Mutants of an antibody Fv against a bacterial ABM domain-containing protein

The target is a bacterial ABM domain-containing protein: MKESTAGFAVIYRWRLHPGKEAQFIEAWTRISELYLHRHGSLGSRLHRGPEGIWYSYAQWPDRAAREAAFSAGTLDRETGELMRSAIAETLPEIVLEPVVDLMVPTRQTKTES

The starting Fv, numbered sequentially along each chain, is: VH: QVQLQESGPGLVKPSETLSLTCTVSGFSDDFQEWHWVRQAPGKGLEWLGVIDDDGDAYYNTPFTSRLTISVDTSKNQFSLKLSSVTAADTAVYYCARAMARSLDHWGQGTLVTVSS VL: EIVLTQSPDFQSVTPKEKVTITCRASQSVLQLLHWYQQKPDQSPKLLIKHIYMLDSGIPSRFSGSGSGTDFTLTINSLEAEDAATYYCQQSQSRIWTFGQGTKLEIK

The predicted pose of the binder on its target:
């Protein structure tokens, strides 16, 4: 079975409205689940960064896959509105070209092999 | 408005297969994960496993050899089969829906007793 | 497997008291820690998701706090209807786990 290689990575950045952090985390998690399971995302991670900026690292097979996913429109309108309403400012994305990938998958208690 | 309802036999003989169905109504989301959780009398909650709408299932480690979870999206149902049961499998069995990695809707639970 | 250890196992409480229940994870669960309430002979009910966020319809006397491995559920002014067993649960790993539960009874 061939697994997809992440050929395109992006860091998304936001400042949030004070007190909206929990709302943002829940909404981001749901939207990211939909991208993962319905739209070809290879996974993402949300981070609290310095100076109040929030970062999401996201992986895709390539840029075309990401563009196709975003072109498909709102995945869950209500959840998308909750996510957007928590955001005070969207900062420019940072596009990354993966070179070497040594990330460790989420730990499992028993192997699948 | 999501509602879940467990159904199946309340009594199962040792060494046989426990079989339950969860019927889901009020479903409107594009992607869902459906979980089984059980609770032995007087004990805590034990997570059994999950299946998504694509039929991808994952099981808690002690159950990987005995547990099968399946989904029939055309009937809005997902099922649990637990083979080779013993008295230790006596429990209330819950189905539940996960959204954003938490279990936000639960069925009412059904007691399954394993006895001769 | 990520083990969640709750404290206390049992607490006898008086109405209007502030109640604190803790949950300690054997390794970091990031923000993926949730709390459930289970009243006698009832199904569990989601109280708090992602450490802090009250589920819809949950009274504001409930709150959650913590990070990483140490988490707390607080009931600021206990009401008689809050007598129940409370469970923490993590969804960071592929294998989800619950704490062993904390039973609250009214004196």
């Amino acid at each position: 079975m061939k697994e997809s290689t992440a050929g395109f990575a992006v860091i998304y950045r936001w400042r949030l409205h004070p007190g909206k952090e929990a709302q943002f985390i829940e909404a981001w998690t749901r939207i990211s689940e939909l991208y993962l399971h319905r739209h070809g995302s290879l996974g993402s991670r949300l981070h609290r960064g310095p100076e109040g900026i929030w970062y999401s690292y996201a992986q895709w097979p390539d840029r075309a896959a990401r563009e196709a996913a975003f072109s498909a429109g709102t995945l869950d309108r209500e959840t998308g509105e909750l996510m957007r309403s928590a955001i005070a400012e969207t900062l420019p994305e940072i596009v990354l070209e993966p070179v070497v990938d040594l990330m460790v998958p989420t730990r499992q208690t028993k192997t699948e092999s | 408005q999501v509602q879940l309802q467990e159904s199946g036999p309340g009594l199962v003989k040792p060494s046989e297969t426990l079989s339950l169905t969860c019927t889901v109504s009020g479903f409107s989301d594009d992607f869902q994960e459906w979980h089984w959780v059980r609770q032995a009398p007087g004990k805590g909650l034990e997570w059994l496993g999950v299946i998504d709408d694509d039929g991808d299932a994952y099981y808690n480690t002690p159950f990987t050899s005995r547990l099968t979870i399946s989904v029939d999206t055309s009937k809005n149902q997902f099922s649990l089969k637990l083979s080779s049961v013993t008295a230790a499998d006596t429990a209330v069995y819950y189905c539940a829906r996960a959204m954003a990695r938490s279990l936000d809707h639960w069925g009412q639970g059904t007691l399954v007793t394993v006895s001769s | 497997e990520i083990v969640l250890t709750q404290s206390p196992d049992f607490q006898s409480v008086t109405p209007k008291e502030k109640v604190t229940i803790t949950c300690r994870a054997s390794q970091s669960v990031l923000q993926l820690l949730h709390w459930y309430q289970q009243k006698p002979d009832q199904s569990p009910k989601l109280l708090i998701k992602h450490i802090y966020m009250l589920d819809s319809g949950i009274p504001s006397r409930f709150s959650g706090s913590g990070s990483g491995t140490d988490f707390t559920l607080t009931i600021n002014s206990l009401e008689a209807e809050d007598a129940a067993t409370y469970y923490c649960q993590q969804s960071q790993s592929r294998i989800w786990t619950f704490g062993q539960g904390t039973k609250l009874e009214i004196k």

All structures and binding effects described here are computed, not measured.

The first mutant is heavy R101K, in CDR-H3, where Arg101 makes a backbone hydrogen bond to target Glu33. The predicted outcome for engagement of the target is essentially no change, so the starting Fv remains the working design. Lysine keeps that bond and adds a salt bridge to the same glutamate, but light Arg94 loses contact with target Gln108, which may offset the gain.

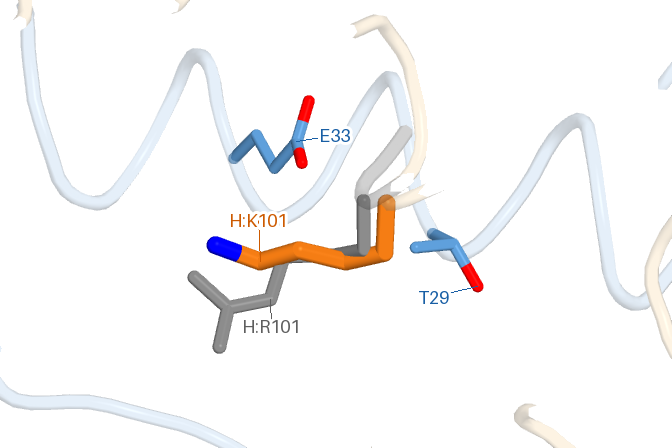
Heavy R101K is shown with the old side chain in gray, the new one in orange, and target Thr29 and Glu33 in blue. Throughout, dashed lines are the polar contacts of just the one model drawn; some don't hold up in repeat predictions, and the text doesn't count them.

Heavy D30W/D54W replaces two aspartates that engage target Arg38, Asp30 of CDR-H1 through a backbone hydrogen bond and Asp54 of CDR-H2 through a salt bridge. The computed change in binding is a large decrease. The mutant cannot be placed reliably on the target, perhaps because two bulky indoles crowd this region.

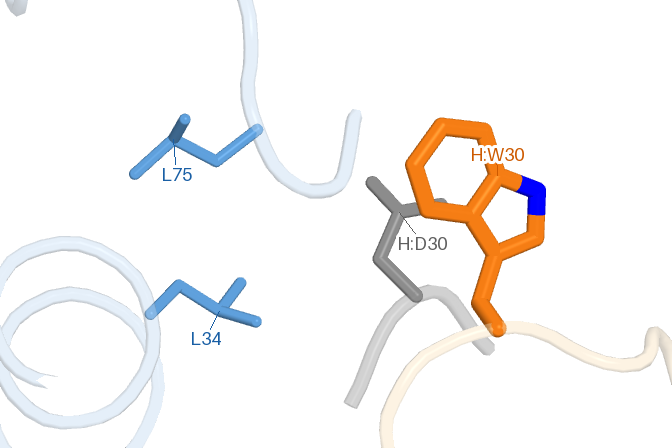
Heavy D30W, laid onto the earlier design's pose, is shown with target Leu34 and Leu75.

Heavy F31Y adds a hydroxyl to a CDR-H1 residue that rests against target His37 and Arg38 and makes a backbone hydrogen bond to target Arg30. With this modification, predicted affinity rises, and the mutant becomes the working design. Tyrosine retains those contacts and adds a hydrogen bond to His37. The likely benefit is a polar interaction gained without giving up the aromatic ring.

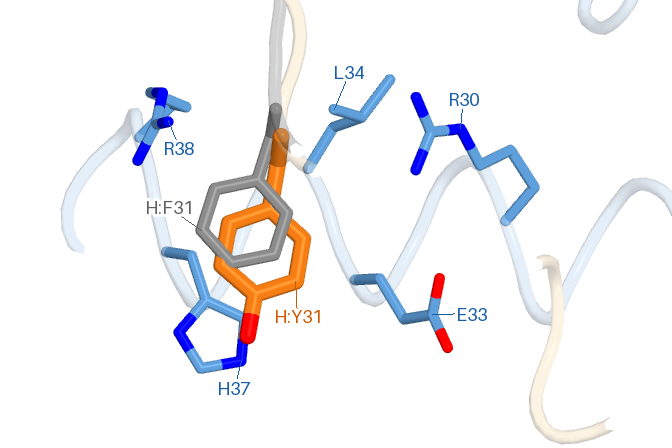
Heavy F31Y is shown with target Arg30, His37 and Arg38.

Heavy D54K with light Y52S reverses the charge paired with target Arg38 and removes a CDR-L2 ring that grazes target Ala22 and Arg48. Checked in silico, binding looks about the same, and neither mutation is kept. Heavy Lys54 hydrogen-bonds to the backbone of target His37, possibly compensating for its positive charge near Arg38, while light His50 loses contact with target Ile25. The salt bridge appears dispensable here.

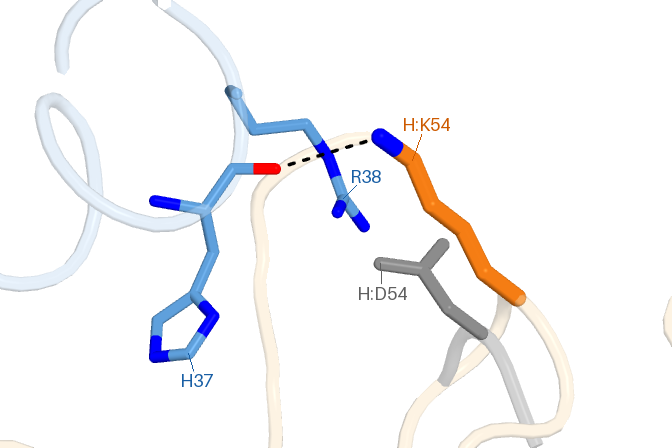
Heavy D54K is shown with target His37 and Arg38.

The next mutant combines heavy Y58T/M99F with light R94N. Heavy Tyr58 has no consistent target contact, heavy Met99 in CDR-H3 lies against target Arg30, and light Arg94 in CDR-L3 meets target Gln108. The predicted outcome is a large improvement in engagement, and all three mutations enter the working design.

Heavy Phe99 spans target Glu26 and Arg30, heavy Ala100 gains contact with Glu26, and heavy Thr58 brushes target Lys110. Light Asn94 rests against target Arg107 and hydrogen-bonds to it and to the Gln108 backbone. Broader packing on the helix and the new polar contacts may both contribute, but this mutant does not separate them.

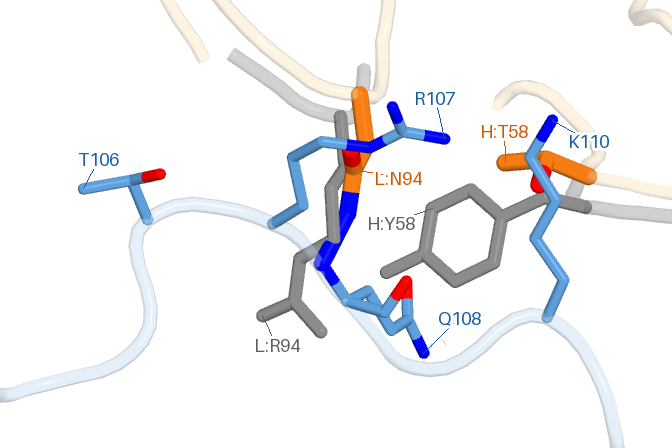
Light R94N and heavy Y58T are shown with target Arg107, Gln108 and Lys110.

Heavy A57S/F99V changes Ala57 of CDR-H2, in marginal contact with target Lys110, and the ring lying across target Glu26 and Arg30. The computed change in binding is a decrease. Heavy Ser57 has no steady partner, and heavy Val99 reaches only Arg30. Heavy Ala100 also loses Glu26, although it regains a backbone hydrogen bond to target Glu33. Valine is probably too short to cover this helix face, though the serine may share the cost.

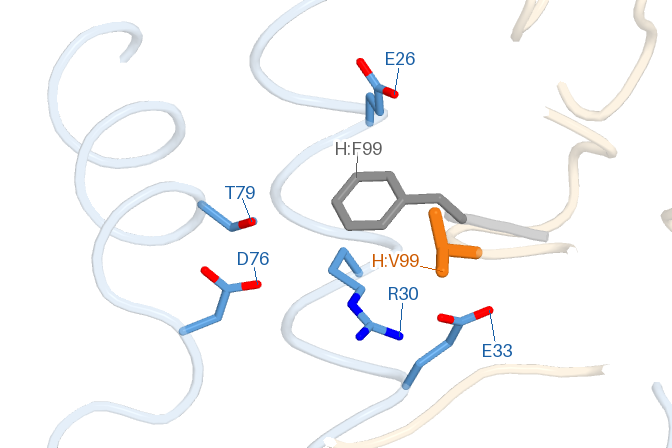
Heavy F99V is shown with target Glu26, Arg30 and Glu33.

Heavy D53Q/A100Q with light H50L alters three loops. Heavy Asp53 skims target Arg38, heavy Ala100 sits against target Glu26, Thr29 and Arg30, and light His50 contacts Glu26. With these modifications, predicted affinity falls sharply. No dependable model of the complex emerges. Glutamine may not fit the space alanine occupies, but the other mutations could matter too.

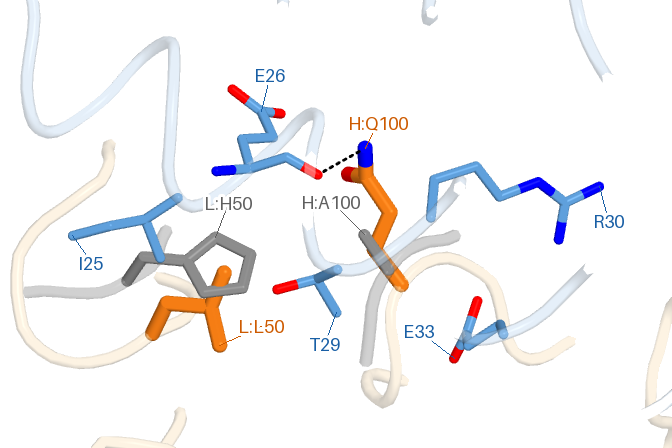
Heavy A100Q and light H50L are shown with target Ile25, Glu26, Thr29 and Arg30.

Heavy Y31T/Q32N replaces the tyrosine that engages target Arg30, His37 and Arg38, along with a neighbor that only grazes Arg30. In silico, this looks like a much weaker binder. Heavy Thr31 still meets all three residues and hydrogen-bonds to Arg38, but the bond to His37 is gone. Heavy Asp29 gains a backbone hydrogen bond to Arg38, and heavy Asp30 forms a salt bridge with Arg30 while nearing the like-charged target Asp76. These contacts do not readily explain so large a loss, which may reflect the missing ring.

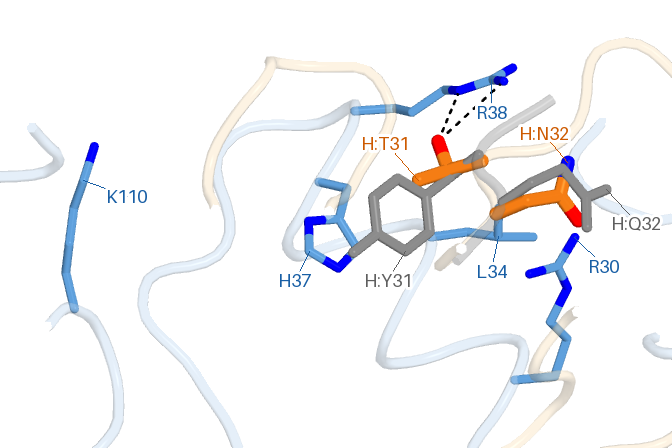
Heavy Y31T/Q32N is shown with target Arg30, Leu34, His37 and Arg38.

Heavy A100K puts a long, positive side chain where a methyl group meets target Glu26, Thr29 and Arg30. The predicted outcome is a large loss of engagement. This mutation alone leaves the Fv without a reliable placement. Although acidic target residues are nearby, there is probably too little room for lysine against the helix.

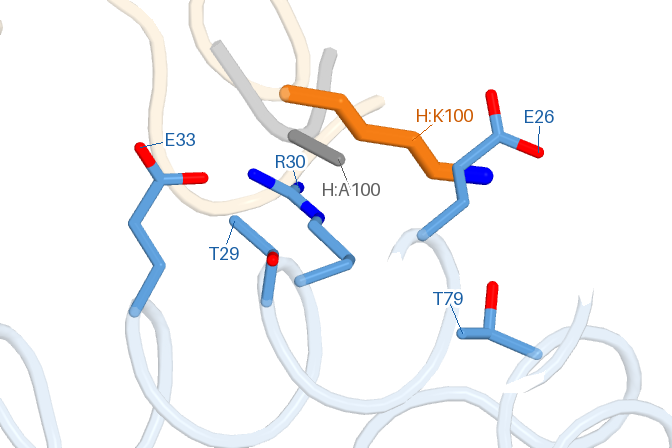
Heavy A100K is shown with target Glu26, Thr29, Arg30 and Glu33.

Light M53L/N94K changes Met53 of CDR-L2, which covers target Ala22, Gln23 and Glu26, and the asparagine bonded to target Arg107 and Gln108. The computed change in binding is negligible, and the working design stands. Leucine preserves the methionine's contacts, as suits a nonpolar residue of similar size. Light Lys94 hydrogen-bonds to target Thr109 instead, suggesting that this loop offers alternative partners. Heavy Asp30 again approaches target Asp76.

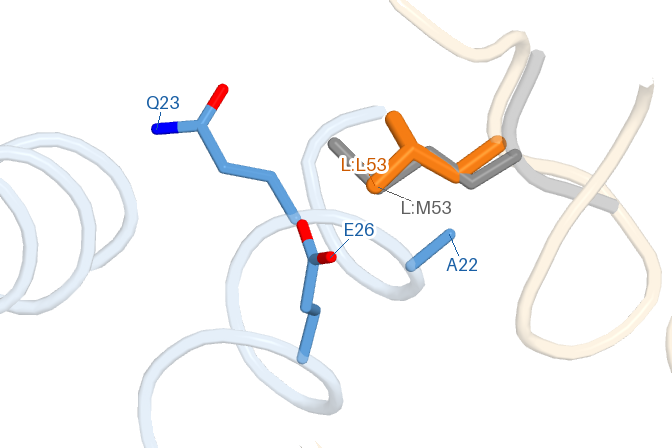
Light M53L is shown with target Ala22, Gln23 and Glu26.

Heavy Y31R/D54S/F99Y replaces the tyrosine beside target His37 and Arg38, the aspartate paired with Arg38, and the phenylalanine over target Glu26 and Arg30. So modified, the Fv has far lower predicted affinity. Its position is too uncertain for contacts to be assigned. Repulsion between heavy Arg31 and the target's arginines is one plausible cause, though it is not isolated.

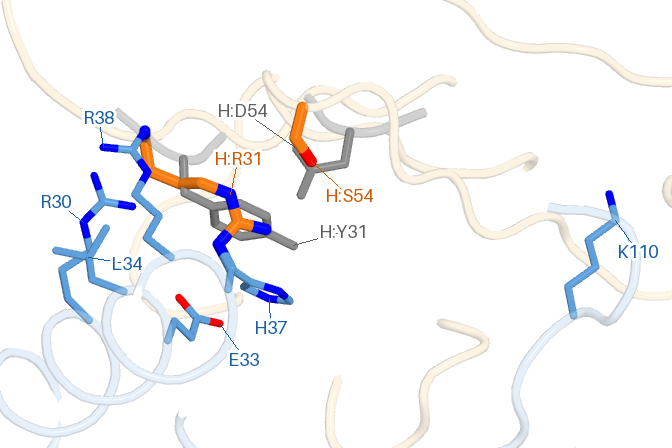
Heavy Y31R/D54S is shown with target Arg30, His37 and Arg38.

In heavy D30L/F99Y with light Q31T, the outgoing aspartate touches target Leu34, the phenylalanine target Glu26 and Arg30, and the CDR-L1 glutamine target Ile25. Checked computationally, binding looks unchanged, and the mutant is set aside. Heavy Leu30 contacts target Asp76, while light Thr31 scarcely reaches Ile25. Heavy Tyr99 keeps Arg30 and trades Glu26 for a hydrogen bond to target Thr79. Tyrosine seems tolerated here, so it is unlikely to explain the preceding loss by itself.

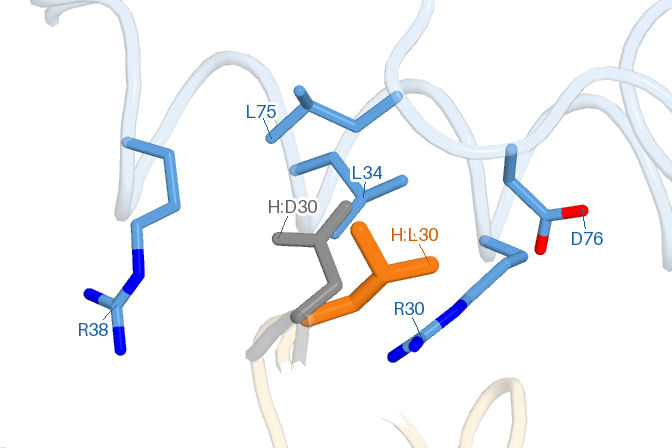
Heavy D30L is shown with target Leu34, Leu75 and Asp76.

Heavy T58E with light Q31V/N94H changes the threonine at the edge of target Lys110, the glutamine on target Ile25, and the asparagine bonded to target Arg107 and Gln108. The predicted outcome for engagement is no real change, and nothing is carried forward. Heavy Glu58 and light Val31 make only glancing contact with Gln108 and Ile25, respectively. Light His94 lies against Arg107 and Gln108 without the hydrogen bonds, which suggests that those bonds are not essential.

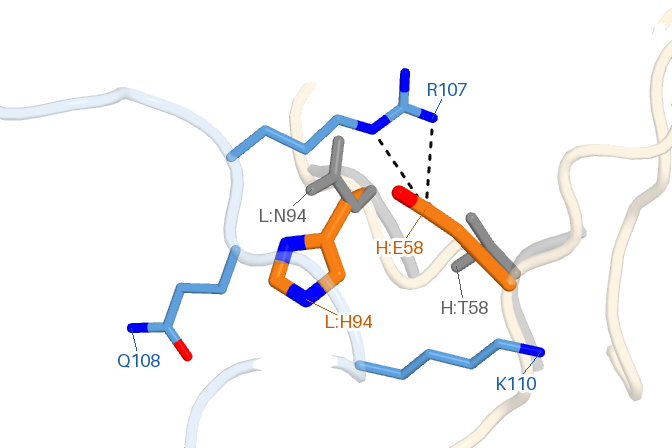
Light N94H and heavy T58E are shown with target Arg107, Gln108 and Lys110.

Light M53V shortens the side chain that covers target Ala22, Gln23 and Glu26. The computed change in binding is a decrease. Valine retains only Ala22, heavy Ala100 loses Glu26, light Gln31 loses target Ile25, and heavy Asp30 comes near target Asp76. A short, beta-branched residue probably lacks the reach this patch needs and may shift how the Fv sits.

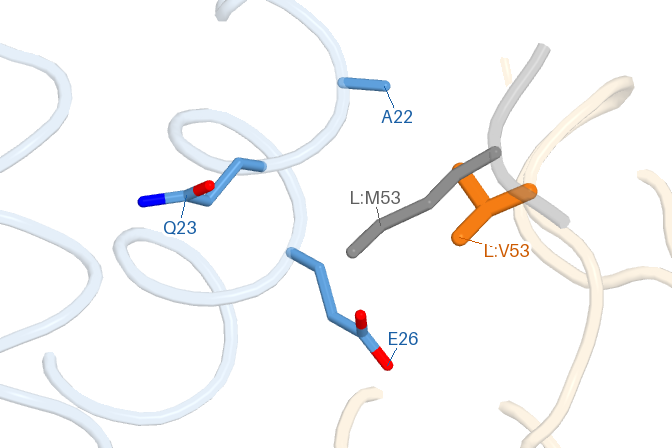
Light M53V is shown with target Ala22, Gln23 and Glu26.

Heavy F99N with light Y52W swaps the ring on target Glu26 and Arg30 for a small amide and enlarges the ring resting on target Ala22. With these modifications, predicted affinity drops steeply. Heavy Asn99 hardly reaches either partner, whereas light Trp52 maintains the Ala22 contact. Lost packing at heavy position 99 is the likelier cause, consistent with the valine result there, although tryptophan may add a penalty.

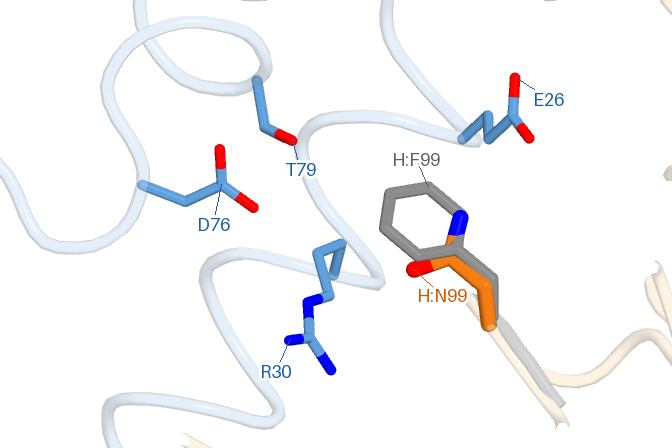
Heavy F99N is shown with target Glu26, Arg30, Asp76 and Thr79.

Light Y52T/M53L changes adjacent CDR-L2 residues, the tyrosine on target Ala22 and the methionine across target Ala22, Gln23 and Glu26. In silico, this looks like a stronger binder, and it becomes the working design. Light Thr52 only brushes Ala22, light Leu53 contacts Ala22 and Glu26, and light Asn94 no longer rests against target Arg107. These contacts do not explain the gain. M53L left predicted binding level when paired with light N94K, but neither of the present mutations is tested alone.

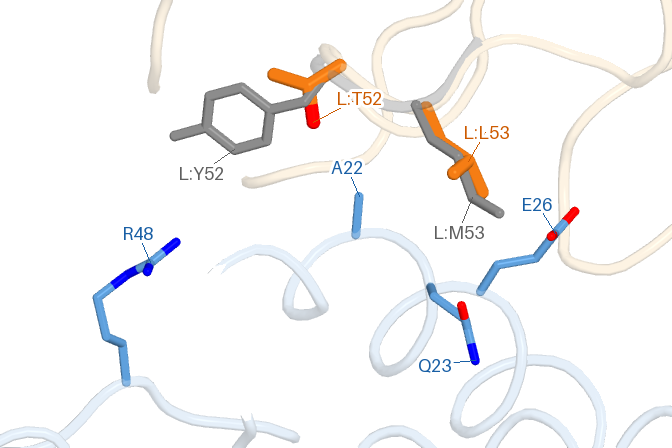
Light Y52T/M53L is shown with target Ala22, Gln23, Glu26 and Arg48.

Heavy Y31L/A100N with light L53T replaces the tyrosine at target His37 and Arg38, the alanine against target Glu26, Thr29 and Arg30, and the leucine on target Ala22 and Glu26. The predicted outcome is a severe loss of engagement. No trustworthy arrangement of the complex is found. Each mutation resembles one in an earlier unfavorable mutant, removing the ring, enlarging the alanine or introducing a short branched residue, so any could contribute.

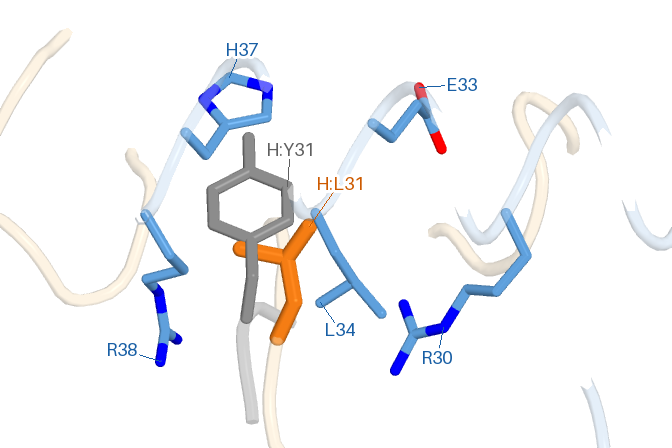
Heavy Y31L is shown with target Arg30, Leu34, His37 and Arg38.

Heavy D53N with light Q31M neutralizes an aspartate on the fringe of target Arg38 and replaces the glutamine lying on target Ile25. The computed change in binding is negligible, and the working design is retained. Both new residues reproduce the old contacts, which probably accounts for the similar result, and light Asn94 settles back against target Arg107.

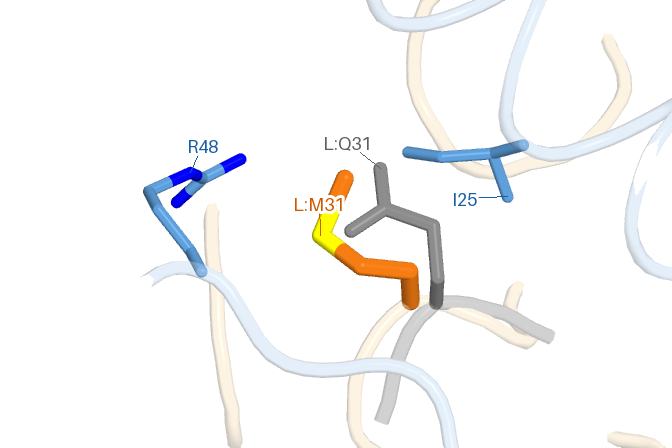
Light Q31M is shown with target Ile25 and Arg48.

The best design overall carries heavy F31Y/Y58T/M99F and light Y52T/M53L/R94N. Its interface is modelled with confidence, and its predicted binding is far better than that of the starting Fv. Its sequence is: VH: QVQLQESGPGLVKPSETLSLTCTVSGFSDDYQEWHWVRQAPGKGLEWLGVIDDDGDATYNTPFTSRLTISVDTSKNQFSLKLSSVTAADTAVYYCARAFARSLDHWGQGTLVTVSS VL: EIVLTQSPDFQSVTPKEKVTITCRASQSVLQLLHWYQQKPDQSPKLLIKHITLLDSGIPSRFSGSGSGTDFTLTINSLEAEDAATYYCQQSQSNIWTFGQGTKLEIK

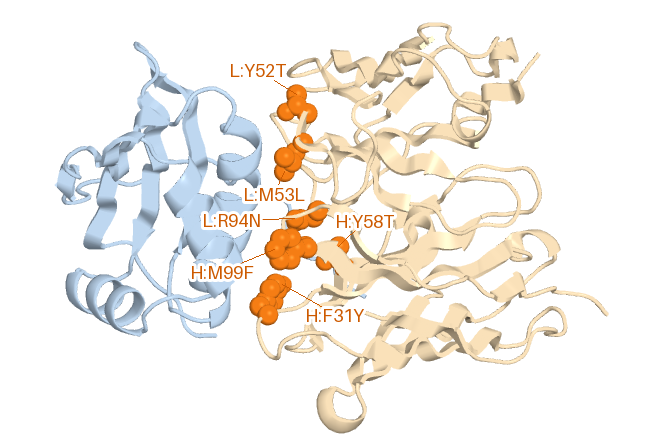
The final complex is shown with the target in pale blue, the Fv in pale orange, and side chains that differ from the start as orange spheres.

The predictions favor a binder that fits closely along the target's helical surface from Ala22 to Arg38. Heavy position 31 does best with tyrosine, which lies against target His37 and Arg38 and hydrogen-bonds to the histidine. Heavy position 99 favors an aromatic ring over target Arg30, with phenylalanine also reaching Glu26, and heavy position 100 favors the small alanine. Light position 53 suits leucine or methionine, long enough to span target Ala22 and Glu26. Around this core, light Lys49, which is never varied, forms a salt bridge with target Glu26, heavy Asp54 pairs with target Arg38, and light Gln31 and His50 cover target Ile25.

Heavy positions 30, 53, 54, 58 and 101 and light positions 31 and 94 accept some substitutions with little predicted effect, and an added salt bridge does not guarantee a gain. The predictions argue against enlarging heavy Ala100, placing a short beta-branched residue at light position 53 and, on the evidence of combined mutations, giving up the aromatic rings at heavy positions 31 and 99.